# Mutations in a minibinder against an STIV orfB116 family protein

The target is an STIV orfB116 family protein from Metallosphaera sp.

Target sequence: MTTYVSNSFSLGMIPSGGLLSVVPITKDDFCSAITDGKSIIGHPATAQVLTTMCQKEVKVNRQAVTLQKGDIVVVAQVLTRLDEGKVLSAEEVKQLVEQGKLTFMKVTLL

Starting binder sequence: GKIVVLLFKDGTVKIFTEASKAEEAIAKSHKELSAMLVIPAGKIPVEPGEQEMTLEEFLEMLEEQDSEDARAIREMLENVVEELKNQ

Computed backbone of the complex, before any changes:
């Protein structure tokens, strides 16, 4: 079982298909998963926002993965445009979460 | 291709034959989803595009297929539904 940390869920992760559970999770649940999770986030601005939010390093590590049964993907969905070159403050990131512009889910391949 | 079946908490099922449409729906509706099932095209007969039905209607359609694939899919879905009832 591997836990991945991603900025999107892609059907390319399950090329043979499967059954997946989908559960909304809190910011705190997402941030807890980063500790042992494997980042597959490829966008530096997103990684920076999540690092600021969680006060834990979220690495940029663009990687195509194929999920195995029991694998988990914690997904942070940024529903607003992140300006290139702008580093958001902790308060600005908090506002994105409170406004529903940054949301989180846990996807498990059963 | 693939068929994507989204199971919603309210018992609604949405079926997509286009991956981009399914991914858009997942992103927009994730708080209302319980599960998703992704199947290779051809495993079950579905109309192109997007369909909506109840979970019971979907399970009945699978039972009518009388195939090993349809039985396996139905069993997986019934187990997920049973877990959701116990939440």
């Amino acid at each position: 079982m591997t836990t991945y940390v991603s900025n999107s869920f892609s059907l390319g992760m399950i090329p043979s298909g499967g059954l997946l559970s989908v559960v909304p999770i809190t910011k705190d649940d997402f941030c807890s998963a980063i500790t042992d999770g494997k980042s597959i986030i490829g966008h530096p601005a997103t990684a920076q926002v999540l690092t600021t939010m969680c006060q834990k390093e979220v690495k940029v590590n663009r990687q195509a993965v194929t999920l195995q049964k029991g694998d988990i993907v914690v997904v942070a969905q940024v529903l607003t445009r992140l300006d290139e070159g702008k580093v958001l403050s902790a308060e600005e990131v908090k506002q994105l979460v409170e406004q529903g512009k940054l949301t989180f889910m846990k996807v498990t391949l059963l | 291709g693939k068929i994507v079946v989204l199971l919603f908490k309210d018992g609604t099922v949405k079926i997509f034959t286009e991956a981009s449409k399914a991914e858009e729906a997942i992103a927009k509706s994730h708080k209302e989803l319980s599960a998703m099932l992704v199947i290779p095209a051809g495993k079950i007969p579905v109309e192109p595009g997007e369909q909506e039905m109840t979970l019971e209607e979907f399970l009945e359609m699978l039972e009518e297929q009388d195939s090993e694939d349809a039985r396996a899919i139905r069993e997986m879905l019934e187990n997920v539904v049973e877990e959701l009832k116990n939440q």

All structures and binding outcomes described here are computed predictions, not measurements.

## Round 1: K31L

Computed binding is essentially unchanged by K31L. In the binder's first helix, lysine only grazes target P24 and T103, whereas leucine rests against P24. Binder A27 also gains a backbone hydrogen bond to target Q77. The starting design remains the incumbent.

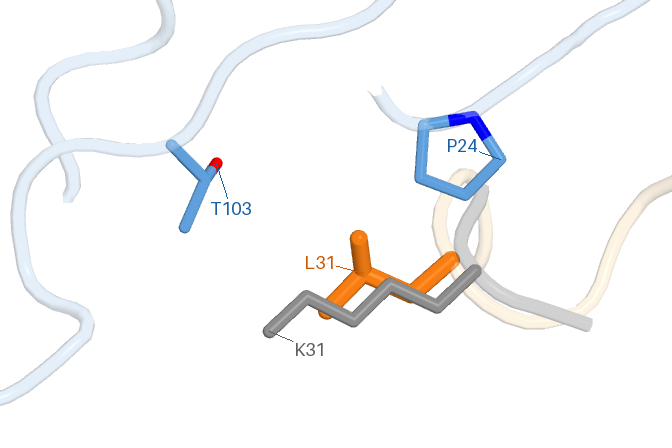
K31L beside target P24 and T103, with the old side chain gray, the new one orange and target residues blue. The close-ups each come from a single predicted structure, whose polar contacts are dashed; the text goes by what most predictions agree on, which may be fewer bonds.

## Round 2: K2W

K2W is predicted to be damaging and is discarded. The first-strand lysine donates hydrogen bonds to the backbone of target L11 and I14 and lies against P15. Tryptophan loses those bonds and instead covers target P15, S16 and G17, a loop that may be poorly suited to so large a ring.

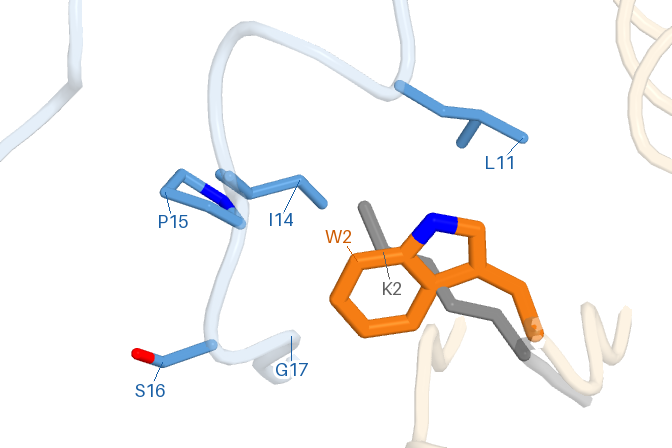
K2W with target L11, I14, P15, S16 and G17.

## Round 3: M36I

Computed binding goes up with M36I, which enters the incumbent. In the binder's third strand, both residues form backbone hydrogen bonding with target L20 and contact L20 and V22, although isoleucine loses methionine's contact with F9. Beta-branched side chains favor strand geometry, so isoleucine may steady the pairing between the chains.

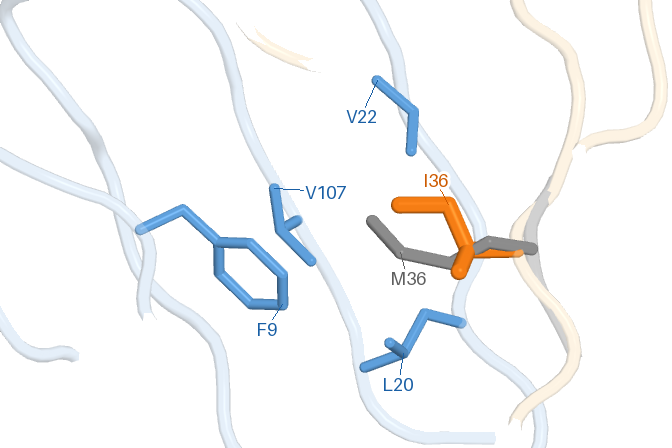
M36I with target F9, L20, V22 and V107.

## Round 4: L37H

With L37H, computed binding goes down, and leucine is kept. Both side chains reach from the third strand to target L19, but polar histidine is probably a poorer partner for this aliphatic residue. New contacts from binder A27 and H30 to target Q77, and from H30 to T103, do not compensate.

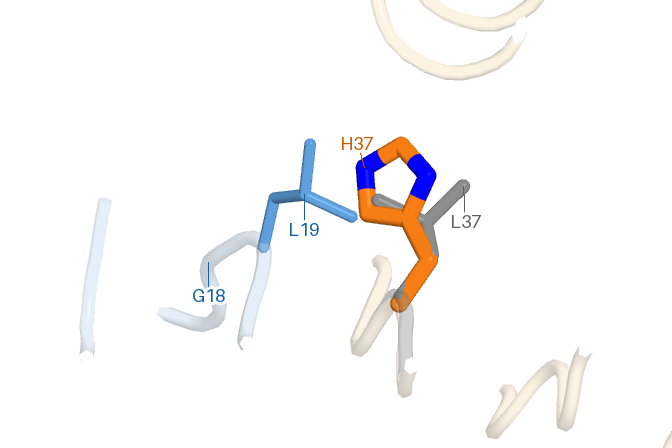
L37H with target G18 and L19.

## Round 5: K28Y

K28Y is predicted to be tolerated, without displacing the incumbent. The first-helix lysine has no consistent target contact, and tyrosine only brushes target L79. Elsewhere, binder E32 and I36 pick up target P24 and F9, while binder H30 loses Q77 and M105, with no apparent net effect.

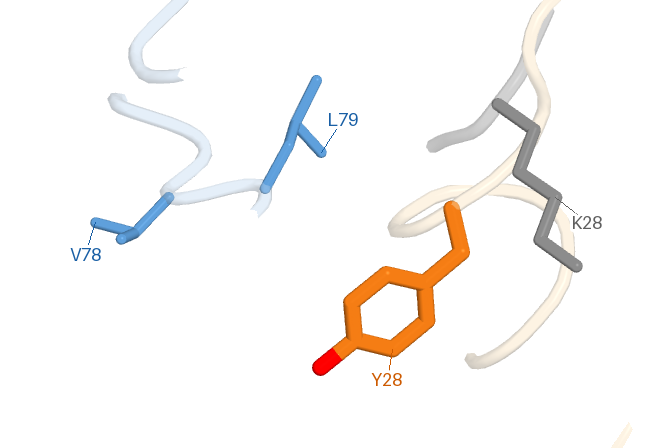
K28Y near target V78 and L79.

## Round 6: A22M

Computed binding falls sharply with A22M, which is rejected. Methionine turns a marginal contact between the first helix and target L11 into a fuller one. However, binder E23 loses both its packing against L11 and its hydrogen bond to that residue's backbone, and binder K2 leaves target P15. The larger side chain probably disturbs the fit around L11.

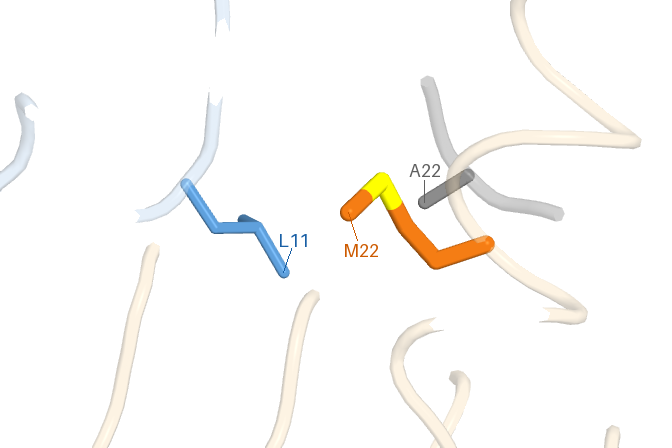
A22M beside target L11.

## Round 7: V4R

V4R is predicted to be damaging, so valine stays. Arginine still reaches target L11 from the first strand, but places a long, charged side chain against a hydrophobic one. It may also displace nearby binder K2, which trades its bonds to target L11 and I14 and its packing on P15 for a hydrogen bond to the P15 backbone.

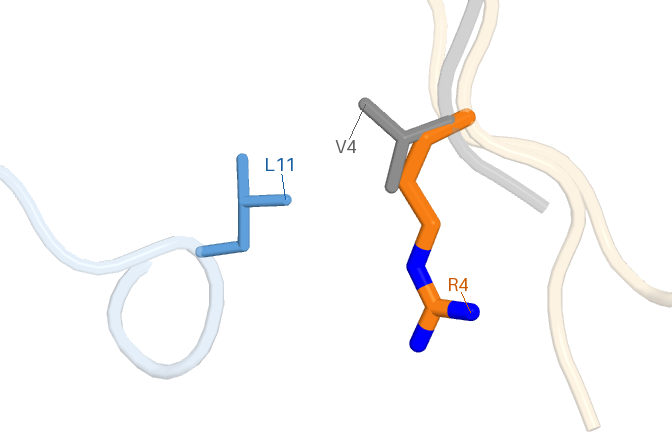
V4R beside target L11.

## Round 8: P40E

P40E is predicted to be advantageous and joins M36I in the incumbent. The third-strand proline skims target S16, while glutamate makes no persistent contact. Binder K2 shifts its hydrogen bonding from the backbone of target L11 and I14 to that of P15. These contacts do not explain the gain, though removing proline may relax the strand.

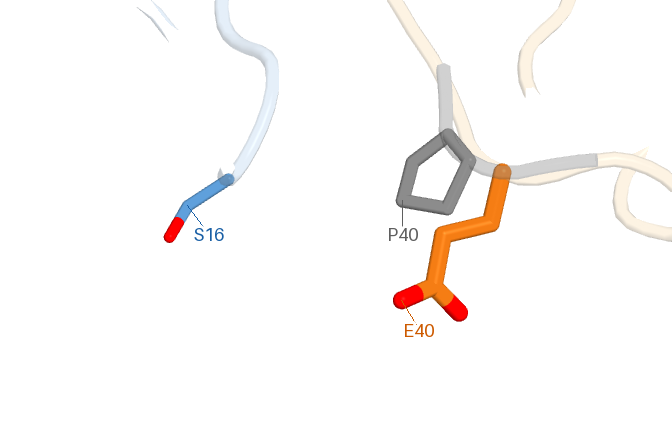
P40E near target S16.

## Round 9: M76R

M76R sends computed binding steeply down and is dropped. Like methionine, arginine extends from the third helix to target L19, and it adds a hydrogen bond to the G17 backbone. Binder V38 loses target G17, however, and binder K2 loses its bond to P15. Placing a charge beside L19 plausibly costs more than the new bond returns.

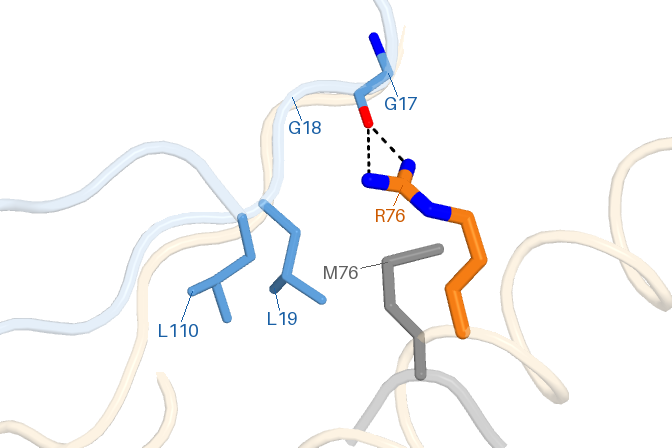
M76R with target G17, G18, L19 and L110.

## Round 10: E47G

Computed binding holds level with E47G, and the incumbent stands. Neither glutamate nor glycine in this binder loop maintains contact with the target, consistent with the neutral result.

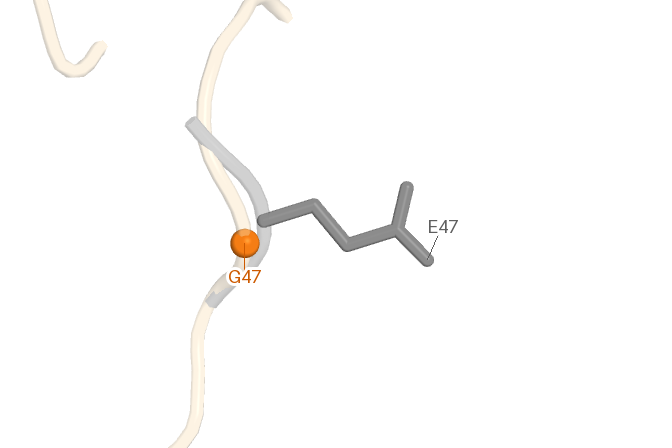
E47G, with no target residue close enough to be drawn.

## Round 11: L37H

On the M36I+P40E incumbent, L37H is predicted to be severely damaging and is not kept. Histidine retains target L19, adds contact with G17 and hydrogen-bonds to the G18 backbone. Binder V38 exchanges packing on G17 for a backbone hydrogen bond, and binder K2 loses its bond to target P15. The added polar contacts appear a poor substitute for leucine's nonpolar fit.

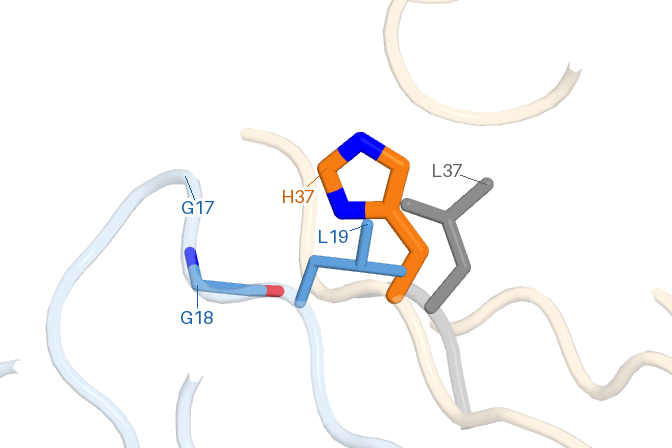
L37H with target G17, G18 and L19.

## Round 12: E23D

Shortening the side chain with E23D lowers computed binding, so glutamate is retained. Both first-helix residues lie against target L11 and accept a hydrogen bond from its backbone. Binder K9 and I26 even gain contacts with target P24 and L11, respectively. The contacts do not account for the decline, but aspartate may reach the backbone with less favorable geometry.

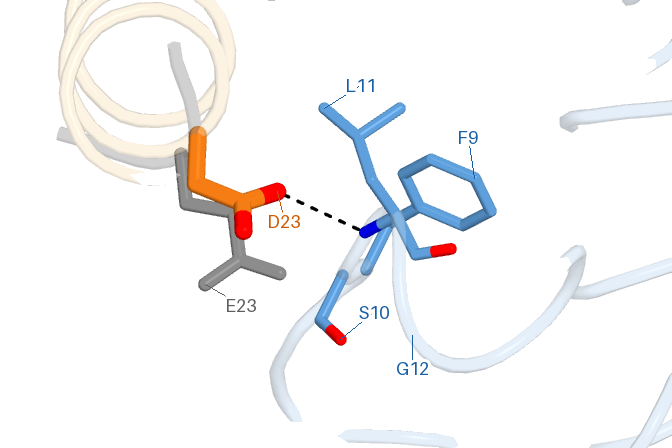
E23D with target F9, S10, L11 and G12.

## Round 13: A22P

A large drop in computed binding follows A22P, which is discarded. Proline presses against target L11 more than alanine does, but binder E23 loses its hydrogen bond there, as with A22M. Further off, binder K2 switches its bond from target P15 to I14, binder E40 engages target S16, and binder V38 loses G17. Crowding near L11 could explain both substitutions, and proline may also distort the helix.

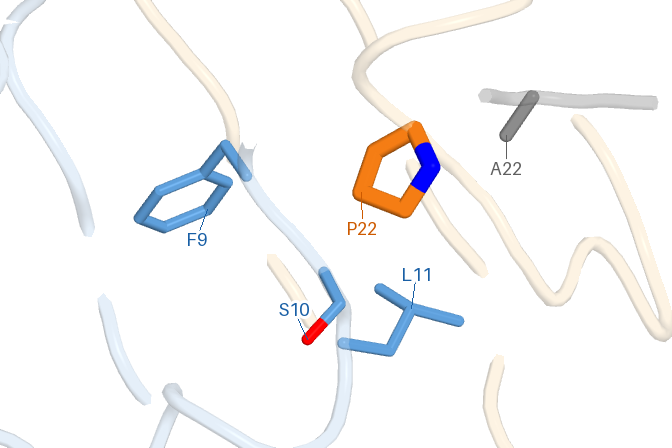
A22P with target F9, S10 and L11, the old binder being overlaid on the new pose.

## Round 14: V80F

V80F raises computed binding, and the incumbent becomes M36I+P40E+V80F. From the third helix, valine scarcely reaches target L19, whereas phenylalanine spans L19, S21 and L110. The ring probably buries a largely nonpolar surface that valine leaves open. Binder K2 also moves its hydrogen bond from the backbone of target P15 to that of L11.

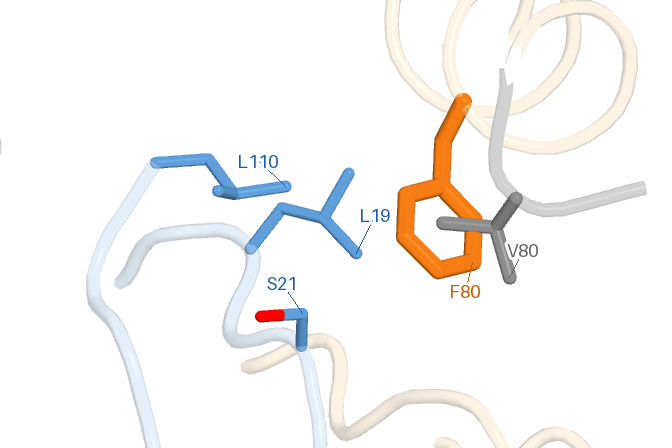
V80F with target L19, S21 and L110.

## Round 15: L37H

With F80 present, L37H again brings computed binding far down and is rejected. Histidine contacts target G17 as well as L19, and binder V38 again swaps packing for a backbone bond to G17. Binder H30 gains target Q77, while binder K2 loses L11 and P15. Similar outcomes in different backgrounds suggest that L19 needs a nonpolar partner here.

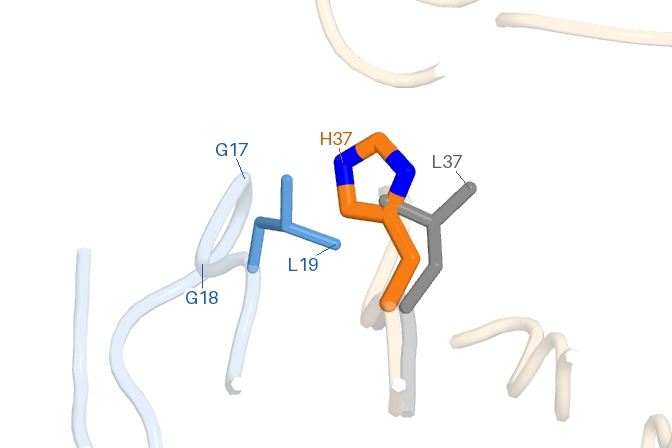
L37H with target G17, G18 and L19.

## Round 16: K2L

K2L is predicted to be tolerated, leaving the incumbent in place. Leucine gives up lysine's hydrogen bond to target L11 and its close contact with P15, and only lightly touches L11, I14 and P15. Lysine's bonding thus seems dispensable in this background, so the K2W penalty may owe more to bulk than to lost hydrogen bonds.

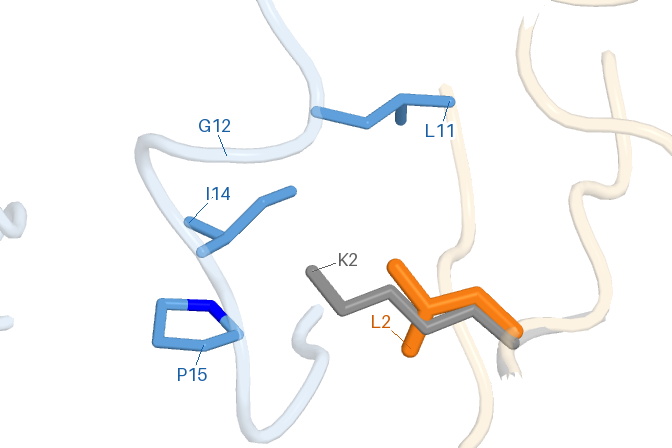
K2L with target L11, G12, I14 and P15.

## Round 17: I26S

I26S is predicted to be highly damaging and is not adopted. The first-helix isoleucine sits against target F9, whereas serine makes no lasting target contact. Binder K2 also loses its bond to target L11, and binder H30 its packing on T103. The small polar residue likely leaves a gap in the hydrophobic interface.

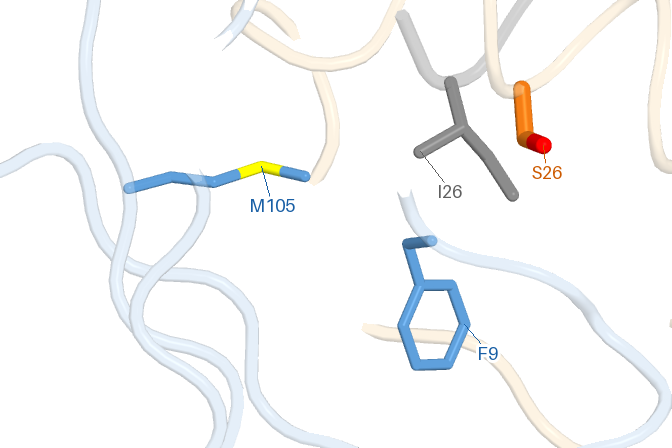
I26S with target F9 and M105.

## Final design

The best design carries M36I+P40E+V80F. Its computed binding is far above that of the starting design, and its interface is predicted with confidence.

Final binder sequence: GKIVVLLFKDGTVKIFTEASKAEEAIAKSHKELSAILVIEAGKIPVEPGEQEMTLEEFLEMLEEQDSEDARAIREMLENFVEELKNQ

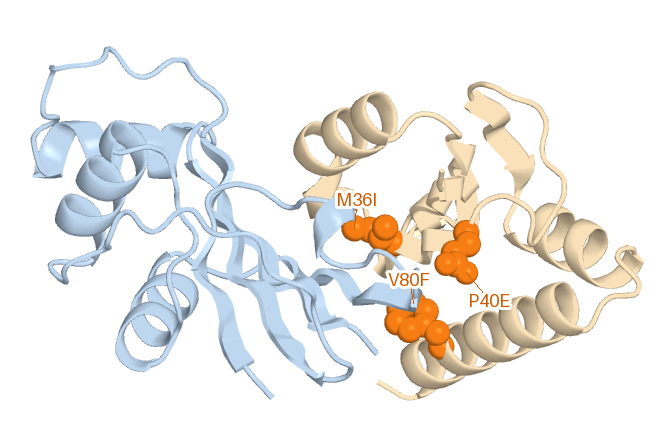
The final complex, with the target pale blue, the binder pale orange and side chains that differ from the start shown as orange spheres.

## What the predictions favor

The predictions favor a binder strand that pairs with the target's, with binder S34, I36 and V38 forming backbone hydrogen bonds to target V22, L20 and G18. Nonpolar side chains surround this pairing. Beta-branched I36 meets target F9, L20 and V22, and binder I26 also covers F9. Binder L37, M76 and F80 gather around target L19, with the aromatic ring extending to S21 and L110.

At target L11, the preferred binder residues are nonpolar V4, small A22 and E23, whose glutamate suits the backbone hydrogen bond better than aspartate. Glutamate is favored over proline at binder position 40, near target S16. Binder H30 contacts target T103 and M105 but is untested, while binder positions 28, 31 and 47 accept the substitutions tried, and position 2 accepts leucine.

The predictions argue against polar or charged replacements at binder positions 4, 26, 37 and 76, methionine or proline at 22, and tryptophan at 2. An extra hydrogen bond is not expected to make up for spoiling the nonpolar packing around target L19.